# Recognition of a MarR regulator by a helical minibinder

A tryptophan, with its broad indole ring, marks this site on a bacterial DNA-binding transcriptional regulator of the MarR family. Around it lies a largely helical surface of nonpolar side chains and scattered charges.

Target sequence: MPTPPPARDPLTPVEERFMRSLTRLLAVLPRKLDADLVRSTGISATDYFVLVHVSEAPEQRMRMSDLAAGAAMSMSGISRVIDRLQKAGLVRRDRSPDDGRGWDAVLTDVGLQELREAWVVHLASARTHIFDHVGELDLDAVADMFQRMADS

Starting binder, 63 residues: SPSPSARYLRSLARARARASPAVRRLIFQLFLLSPAYPRFLLGDDDDEDVRAWREAFREMFSQ

Modelled complex:
């Protein structure tokens, strides 16, 4: 029967407060960033994520089945997202060149411009919810600490 | 040697595989803050940071 490791000191009240604050931040921050993006772009965060996938693909064209795999969504789910994006003019459907039954999603010029504008909003959101609150903190020192924690 | 931004992006992509769904969403949101992405959208394909961003994106989202 292996010897248990020696007990470690309990967290101090300051350390407990730090952990509670971190937990709340992780729970809340993604929703804040999503909300600002949706407010500005008019499309859901999921739809925006799919649009980013299309933009990265070669020739800004991606087979619907590859989109489903990359987004971890069903084919019917991806089809509904592409329907919404197409209605908004951000993508179009085109026949797959090597599969007569398959369809590609193709980024439009309007879709490309929307992604450029959305990035500006996303950066502003990160400034508002994160970087406007860091005050005089040494961000390099904090980043080094996070890296040490991740590498421990 | 890769830039600090390129190292960061590759590290983030590797961490995704072990992350919960909520953390994966945050990783995506933070990944898109990279200035490499708007440069890619402007067609700056020759930039080392843009190439690293694309490689990390593909690694993060391939199955």
């Amino acid at each position: 029967m292996p010897t248990p490791p020696p007990a470690r000191d309990p967290l101090t009240p300051v350390e407990e407060r730090f952990m509670r604050s971190l937990t709340r931040l992780l729970a809340v921050l993604p929703r804040k960033l999503d909300a600002d993006l949706v407010r500005s772009t008019g499309i859901s965060a999921t739809d925006y994520f799919v649009l980013v996938h299309v933009s990265e693909a070669p020739e800004q064209r991606m087979r619907m089945s590859d989109l489903a795999a990359g987004a971890a969504m069903s084919m019917s789910g991806i089809s509904r997202v592409i329907d919404r994006l197409q209605k908004a003019g951000l993508v179009r459907r085109d026949r797959s060149p090597d599969d007569g039954r398959g369809w590609d999603a193709v980024l439009t010029d309007v879709g490309l411009q929307e992604l450029r504008e959305a990035w500006v909003v996303h950066l502003a959101s990160a400034r508002t919810h994160i970087f406007d609150h860091v005050g005089e903190l040494d961000l390099d020192a904090v980043a080094d600490m996070f890296q040490r924690m991740a590498d421990s | 040697s890769p830039s600090p931004s390129a190292r960061y992006l590759r590290s983030l992509a590797r961490a995704r595989a072990r992350a919960s769904p909520a953390v994966r969403r945050l990783i995506f949101q933070l990944f898109l803050l990279s200035p490499a992405y708007p440069r890619f959208l402007l067609g700056d394909d020759d930039d080392e940071d843009v190439r690293a961003w694309r490689e990390a994106f593909r690694e993060m989202f391939s199955q």

All structures and binding effects here are computed estimates, and confirming them would take experiments.

The tryptophan is target W119. The binder's second helix lies against target P30, D34, F49 and H122, its third against target S55, R116 and W119, and its fourth against target H53 and E56. Each variant makes paired mutations in the binder and is compared with the baseline, the best design so far.

## L to S at position 26, F to I at position 61

With serine and isoleucine in place, the binder is predicted to bind far worse. In the baseline, binder L26 rests on target L29 and P30, and binder F61 on target H53. The variant has no reliable placement, plausibly because it shrinks nonpolar side chains at both ends of the interface.

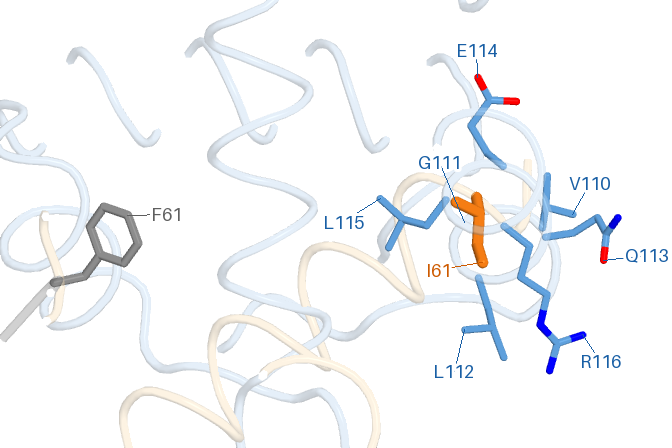
F to I at position 61, overlaid on the baseline pose with target V110 to R116; the old side chain is gray, the new one orange and the target's residues blue. These views use one predicted model apiece and draw its polar contacts as dashes; the text goes by what most predictions agree on, which may be fewer bonds.

## Q to L at position 29, F to A at position 61

The leucine and alanine variant ranks lower. Binder L29 keeps the glutamine's packing against target P30, L33 and H122, but cannot make its hydrogen bonds to target D34 and the P30 backbone. Binder A61 only grazes target H53 and G70. Either loss could contribute.

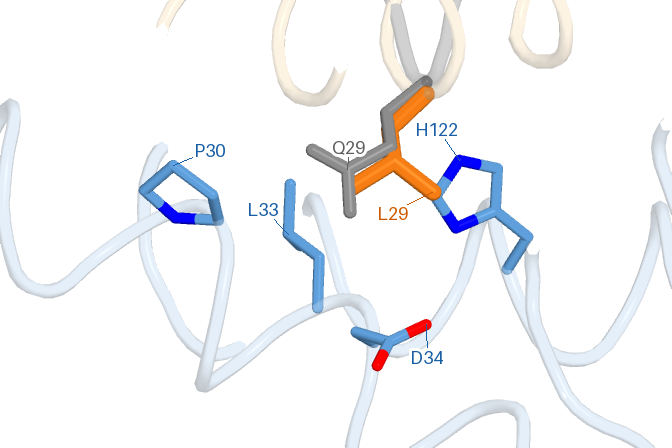
Q to L at position 29, with target P30, L33, D34 and H122.

## L to A at position 26, P to K at position 35

Introducing alanine and lysine is predicted to be very damaging, and the binding mode becomes uncertain. Binder P35 only brushes target W119, although proline may help shape the start of the third helix. Like the earlier serine, alanine at position 26 offers little to cover target L29 and P30.

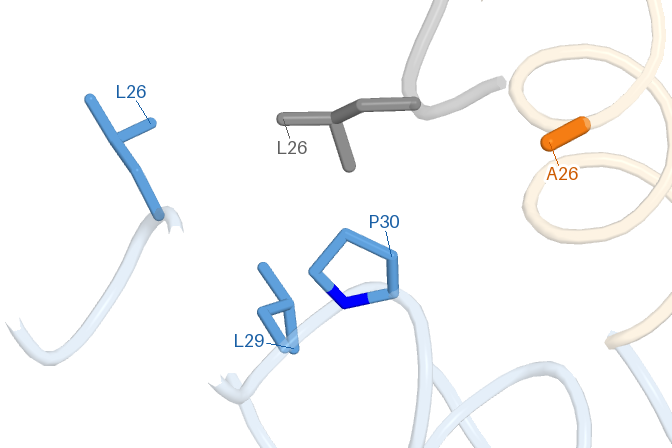
L to A at position 26, overlaid on the baseline pose with target L26, L29 and P30.

## Q to L at position 29, Y to M at position 37

Leucine paired with methionine ranks far lower, with no dependable model of the complex. Binder Y37 normally packs on target V52 and hydrogen-bonds to target S55. Methionine lacks the hydroxyl, so this variant gives up polar groups on both the second and third helices.

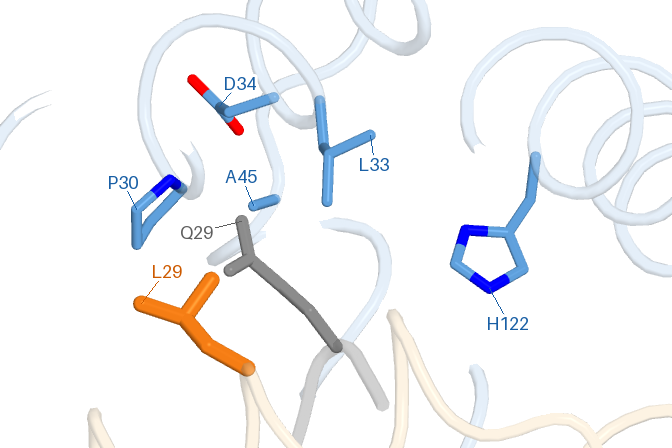
Q to L at position 29, with target P30, L33, D34, A45 and H122.

## Q to I at position 29, L to N at position 32

Isoleucine and asparagine yield a binder predicted to bind worse, and its position is unresolved. Binder L32 lies on target Y48 and V52, a nonpolar surface that probably compensates an amide poorly for leaving water. Isoleucine also removes the hydrogen-bonding side chain at position 29.

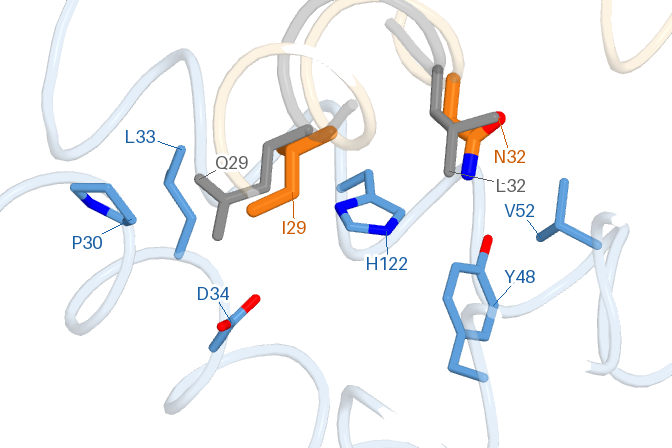
Q to I at position 29 and L to N at position 32, with target P30, L33, D34, Y48, V52 and H122.

## Y to P at position 37, P to W at position 38

The proline and tryptophan variant falls far lower in rank and cannot be placed with confidence. It removes the binder Y37 hydroxyl that meets target S55 and puts a bulky ring where binder P38 touches target W119. Shifting the proline may also disturb the helix.

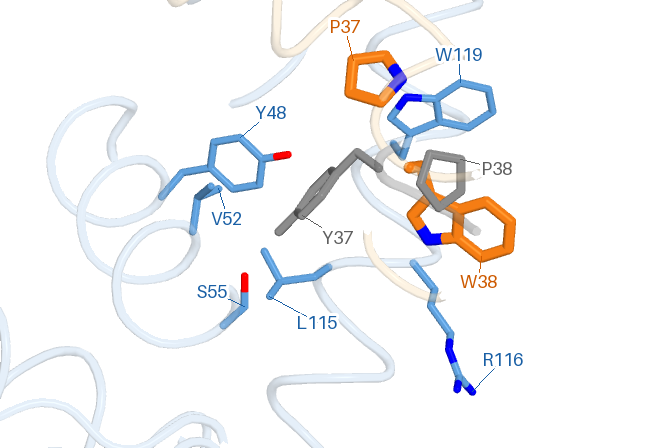
Y to P at position 37 and P to W at position 38, overlaid on the baseline pose with target Y48, V52, S55, L115, R116 and W119.

## L to T at position 42, R to T at position 54

With two threonines, the binder is predicted to bind much worse, and no clear arrangement emerges. Binder L42 packs against target R116, while binder R54 engages target E56 through a salt bridge and a hydrogen bond to its backbone. Short, neutral threonine cannot reproduce that charge pairing.

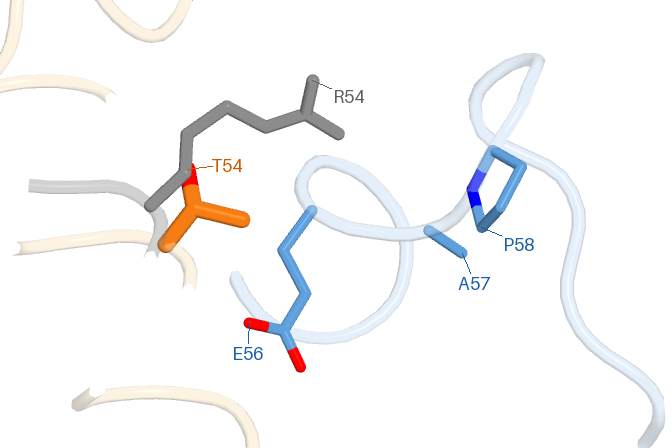
R to T at position 54, with target E56, A57 and P58.

## L to F at position 41, R to K at position 58

Phenylalanine and lysine together are predicted to be damaging. Binder F41 retains the leucine's contacts with target L112, L115 and R116, but neighboring Y37 leaves target V52 and S55 for W119, perhaps displaced by the larger ring. Binder K58, though still positive, loses the arginine's salt bridge to target E56.

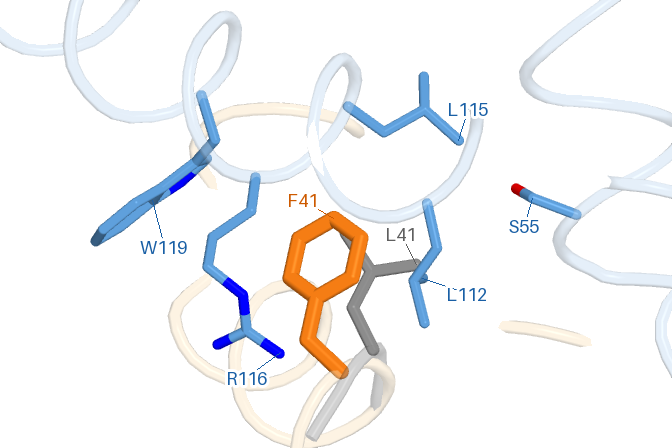
L to F at position 41, with target S55, L112, L115, R116 and W119.

## P to E at position 38, F to Y at position 57

The glutamate and tyrosine variant is predicted to bind better and becomes the baseline. Binder E38 packs on target W119 as proline did. Binder Y57 stays against target H53 and E56 and adds a hydrogen bond to H53, although both it and binder Y37 lose packing on target V52. The new bond is a plausible benefit, but the mutations are not tested separately.

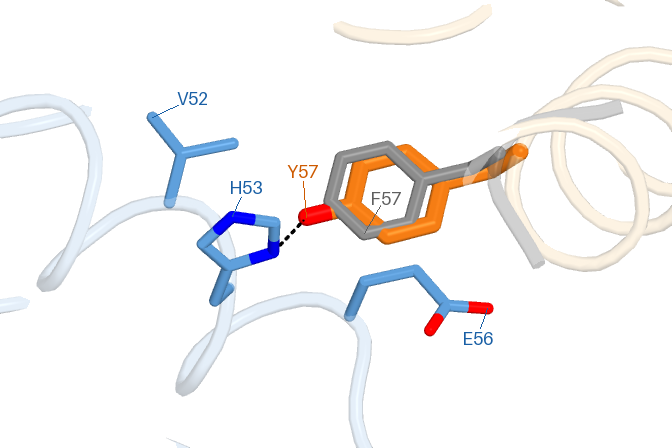
F to Y at position 57, with target V52, H53 and E56.

## R to N at position 25, R to Y at position 54

Asparagine and tyrosine send the design far lower in rank, without a trustworthy pose. Binder R25 forms a salt bridge with target D34, and binder R54 with target E56. Neutral replacements forfeit both, which suggests that charge pairing helps orient the binder.

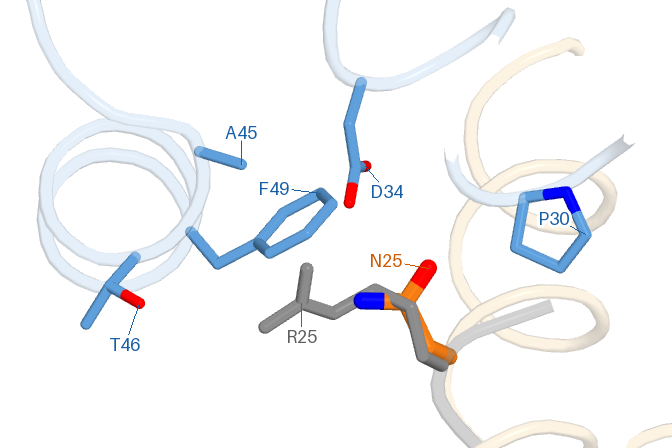
R to N at position 25, with target P30, D34, A45, T46 and F49.

## L to F at position 33, E to V at position 38

The combination of phenylalanine and valine is predicted to be highly damaging, leaving the complex poorly defined. Binder L33 fits against target H122 and A126, where a rigid ring may be hard to accommodate. Valine, a relatively poor helix former, replaces the glutamate that touches target W119.

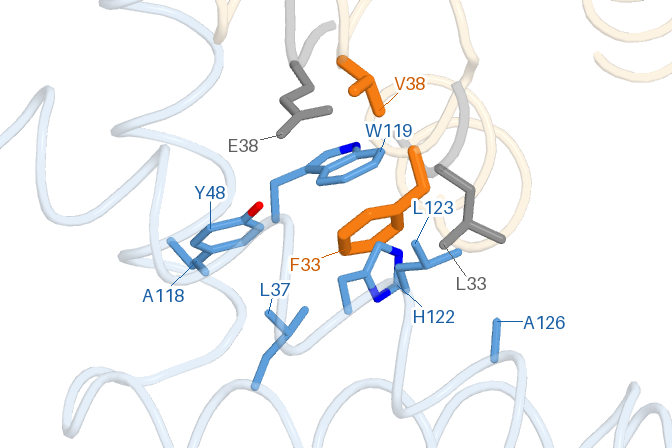
L to F at position 33 and E to V at position 38, overlaid on the baseline pose with target L37, Y48, A118, W119, H122, L123 and A126.

## L to M at position 33, L to D at position 41

With methionine and aspartate, the binder ranks far lower and has no credible placement. Methionine remains nonpolar where binder L33 meets target H122 and A126. Aspartate is the sharper change, since burying a carboxylate against target L112 and L115 should be costly, even with target R116 nearby.

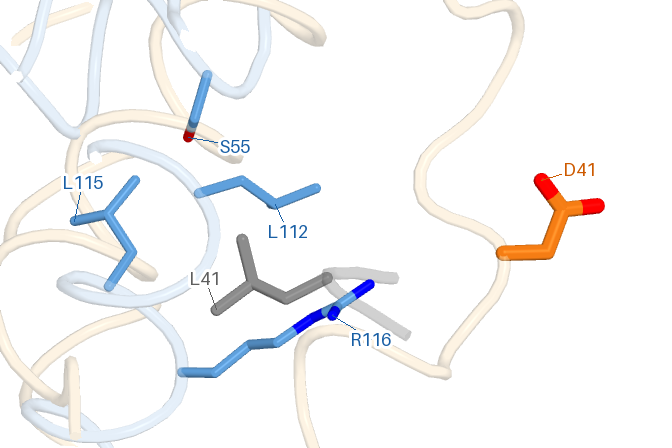
L to D at position 41, overlaid on the baseline pose with target S55, L112, L115 and R116.

## Y to N at position 57, F to Y at position 61

The asparagine and tyrosine variant is predicted to bind far worse, and its orientation is uncertain. Binder Y57 and F61 both lie against target H53. Asparagine can form hydrogen bonds but lacks the ring's reach and surface, while the added hydroxyl at position 61 may find no partner.

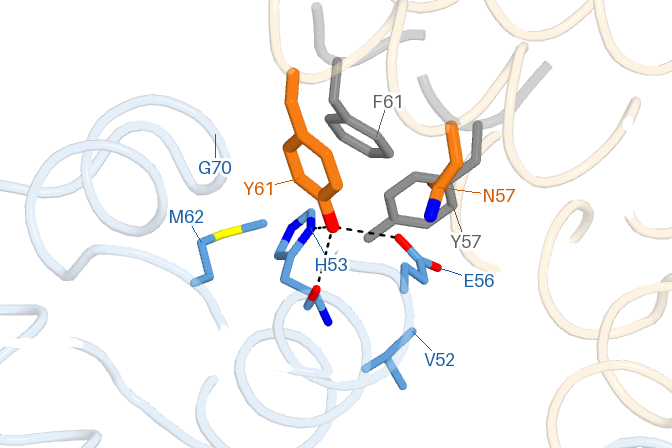
Y to N at position 57 and F to Y at position 61, with target V52, H53, E56, M62 and G70.

## R to H at position 25, L to K at position 32

Histidine with lysine ranks much lower. Binder H25 hydrogen-bonds to target D34 but loses the salt bridge and the arginine's packing on target F49. Binder K32 lies against target Y48 and H122, abandoning the leucine's current partners, target F49 and V52. As with asparagine, a polar group seems ill suited to this patch.

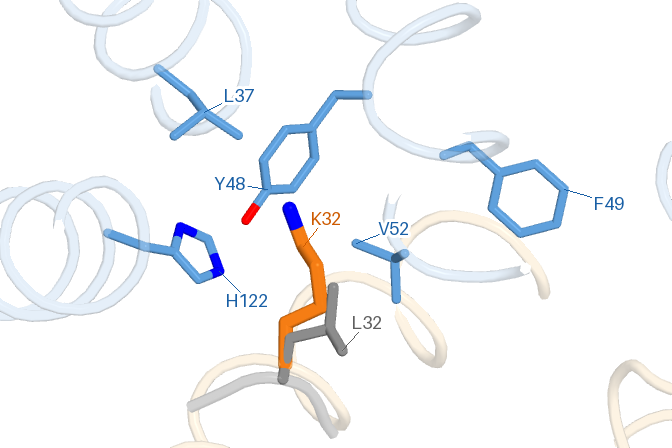
L to K at position 32, with target L37, Y48, F49, V52 and H122.

## Q to L at position 29, E to Y at position 38

Leucine and tyrosine are predicted to be advantageous together, and both enter the baseline. Binder L29 gives up the glutamine's side-chain hydrogen bonds but packs on target P30, L33 and now H122. Binder Y38 extends across target R116 as well as W119. Broader packing may outweigh the lost bonds. Since L29 also appears in two lower-ranked variants, its own contribution remains unclear.

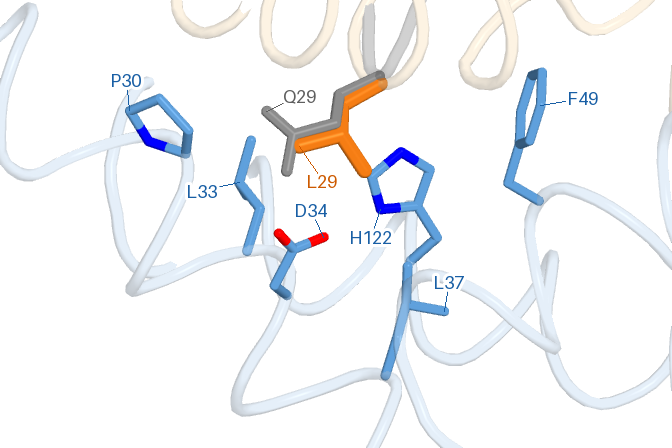
Q to L at position 29, with target P30, L33, D34, L37, F49 and H122.

## F to L at position 28, L to Y at position 33

This leucine and tyrosine pair is predicted to bind far worse. Binder L28 touches target F49 but, unlike phenylalanine, misses target V52. Binder Y33 keeps target H122 and A126 and adds target L33, yet binder L26 loses target L29 and P30, and binder L29 also leaves that proline. The larger ring may be pushing the helix out of position.

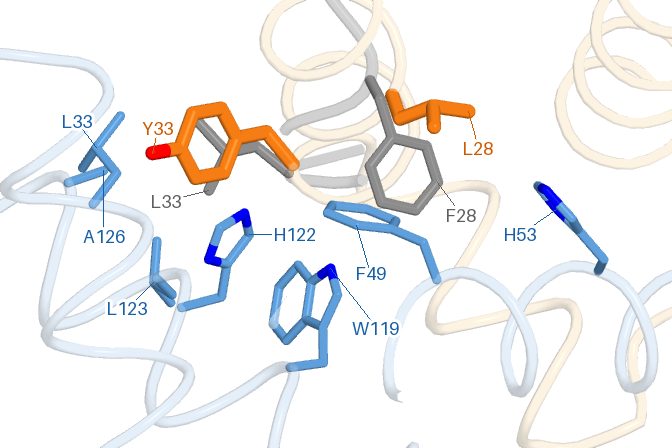
F to L at position 28 and L to Y at position 33, with target L33, F49, H53, W119, H122, L123 and A126.

## R to K at position 54, Y to R at position 57

The lysine and arginine variant ranks lower. Binder R57 keeps a hydrogen bond to target H53 and gains a salt bridge to target E56, but loses the ring's packing on target V52 and H53. Binder K54 makes no lasting contact, and binder R58 also releases target E56. The new bridge apparently does not repay these losses.

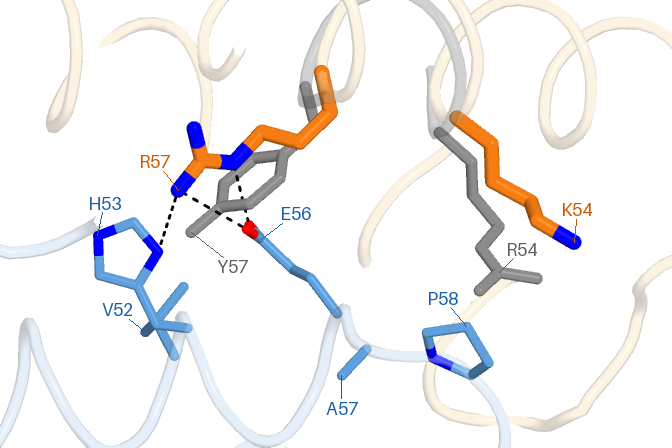
R to K at position 54 and Y to R at position 57, with target V52, H53, E56, A57 and P58.

## Y to L at position 37, L to M at position 41

Leucine with methionine is predicted to be severely damaging. Binder L37 packs on target V52 and W119, and binder M41 adds target W119 to the existing contacts at its position. However, the hydrogen bond to target S55 disappears, and binder F28 loses target V52. Extra nonpolar contact may be a poor substitute for the original fit.

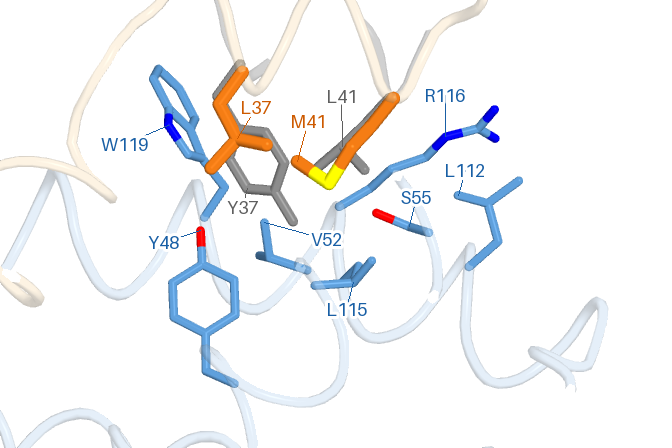
Y to L at position 37 and L to M at position 41, with target Y48, V52, S55, L112, L115, R116 and W119.

## L to R at position 42, E to I at position 59

With arginine and isoleucine, the binder is predicted to bind better, and both mutations are kept. Binder R42 replaces packing on target R116 with a nearby like charge, which is ordinarily unfavorable. Position 59 has no persistent target contact before or after. Elsewhere, binder R25 gains packing on target D34 and binder F61 loses target F49. These contacts do not explain the gain.

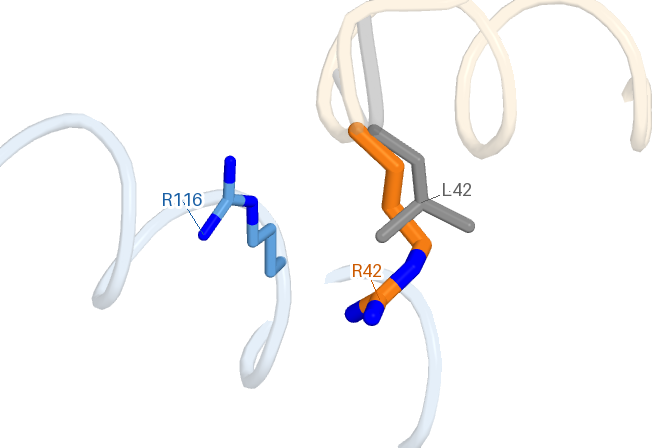
L to R at position 42, with target R116.

## The resulting design

This last baseline is the best design overall. It ranks far higher than the start and has a confidently predicted interface, with the binder now carrying L29, Y38, R42, Y57 and I59.

Final sequence: SPSPSARYLRSLARARARASPAVRRLIFLLFLLSPAYYRFLRGDDDDEDVRAWREAYRIMFSQ

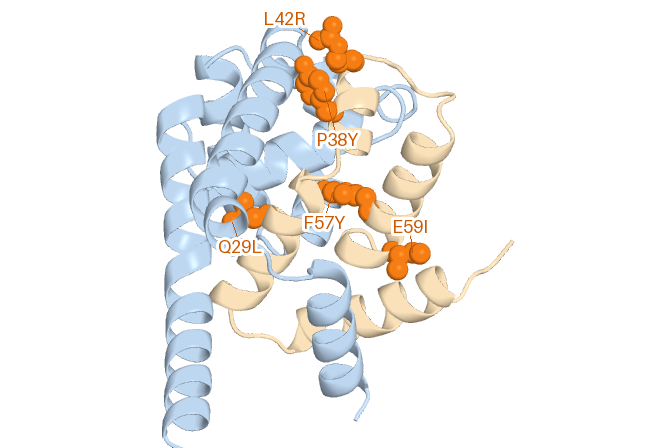
The final complex, with the target pale blue, the binder pale orange and side chains that differ from the start as orange spheres.

## What the target asks of a binder

The predictions favor a nonpolar second helix, with leucines at binder positions 26, 29, 32 and 33 and phenylalanine at 28, covering the surface from target P30 to V52 and H122. On the third helix, they favor binder Y37 for its hydrogen bond to target S55, Y38 across target R116 and W119, and L41 against target L112 and L115. Binder Y57 supplies both a ring and a hydrogen bond for target H53.

The favored charge pairs join binder R25 to target D34, and binder R54 and R58 to target E56. Lysine at 54 or 58 does not hold those contacts. Binder R42 and I59 accompany a predicted gain but offer no clear rule.

The predictions discourage small side chains at binder position 26, polar or charged ones at 32 and 41, aromatic rings at 33, and loss of the tyrosines at 37 and 57. Because every mutation has a partner, these preferences are inferences from combinations.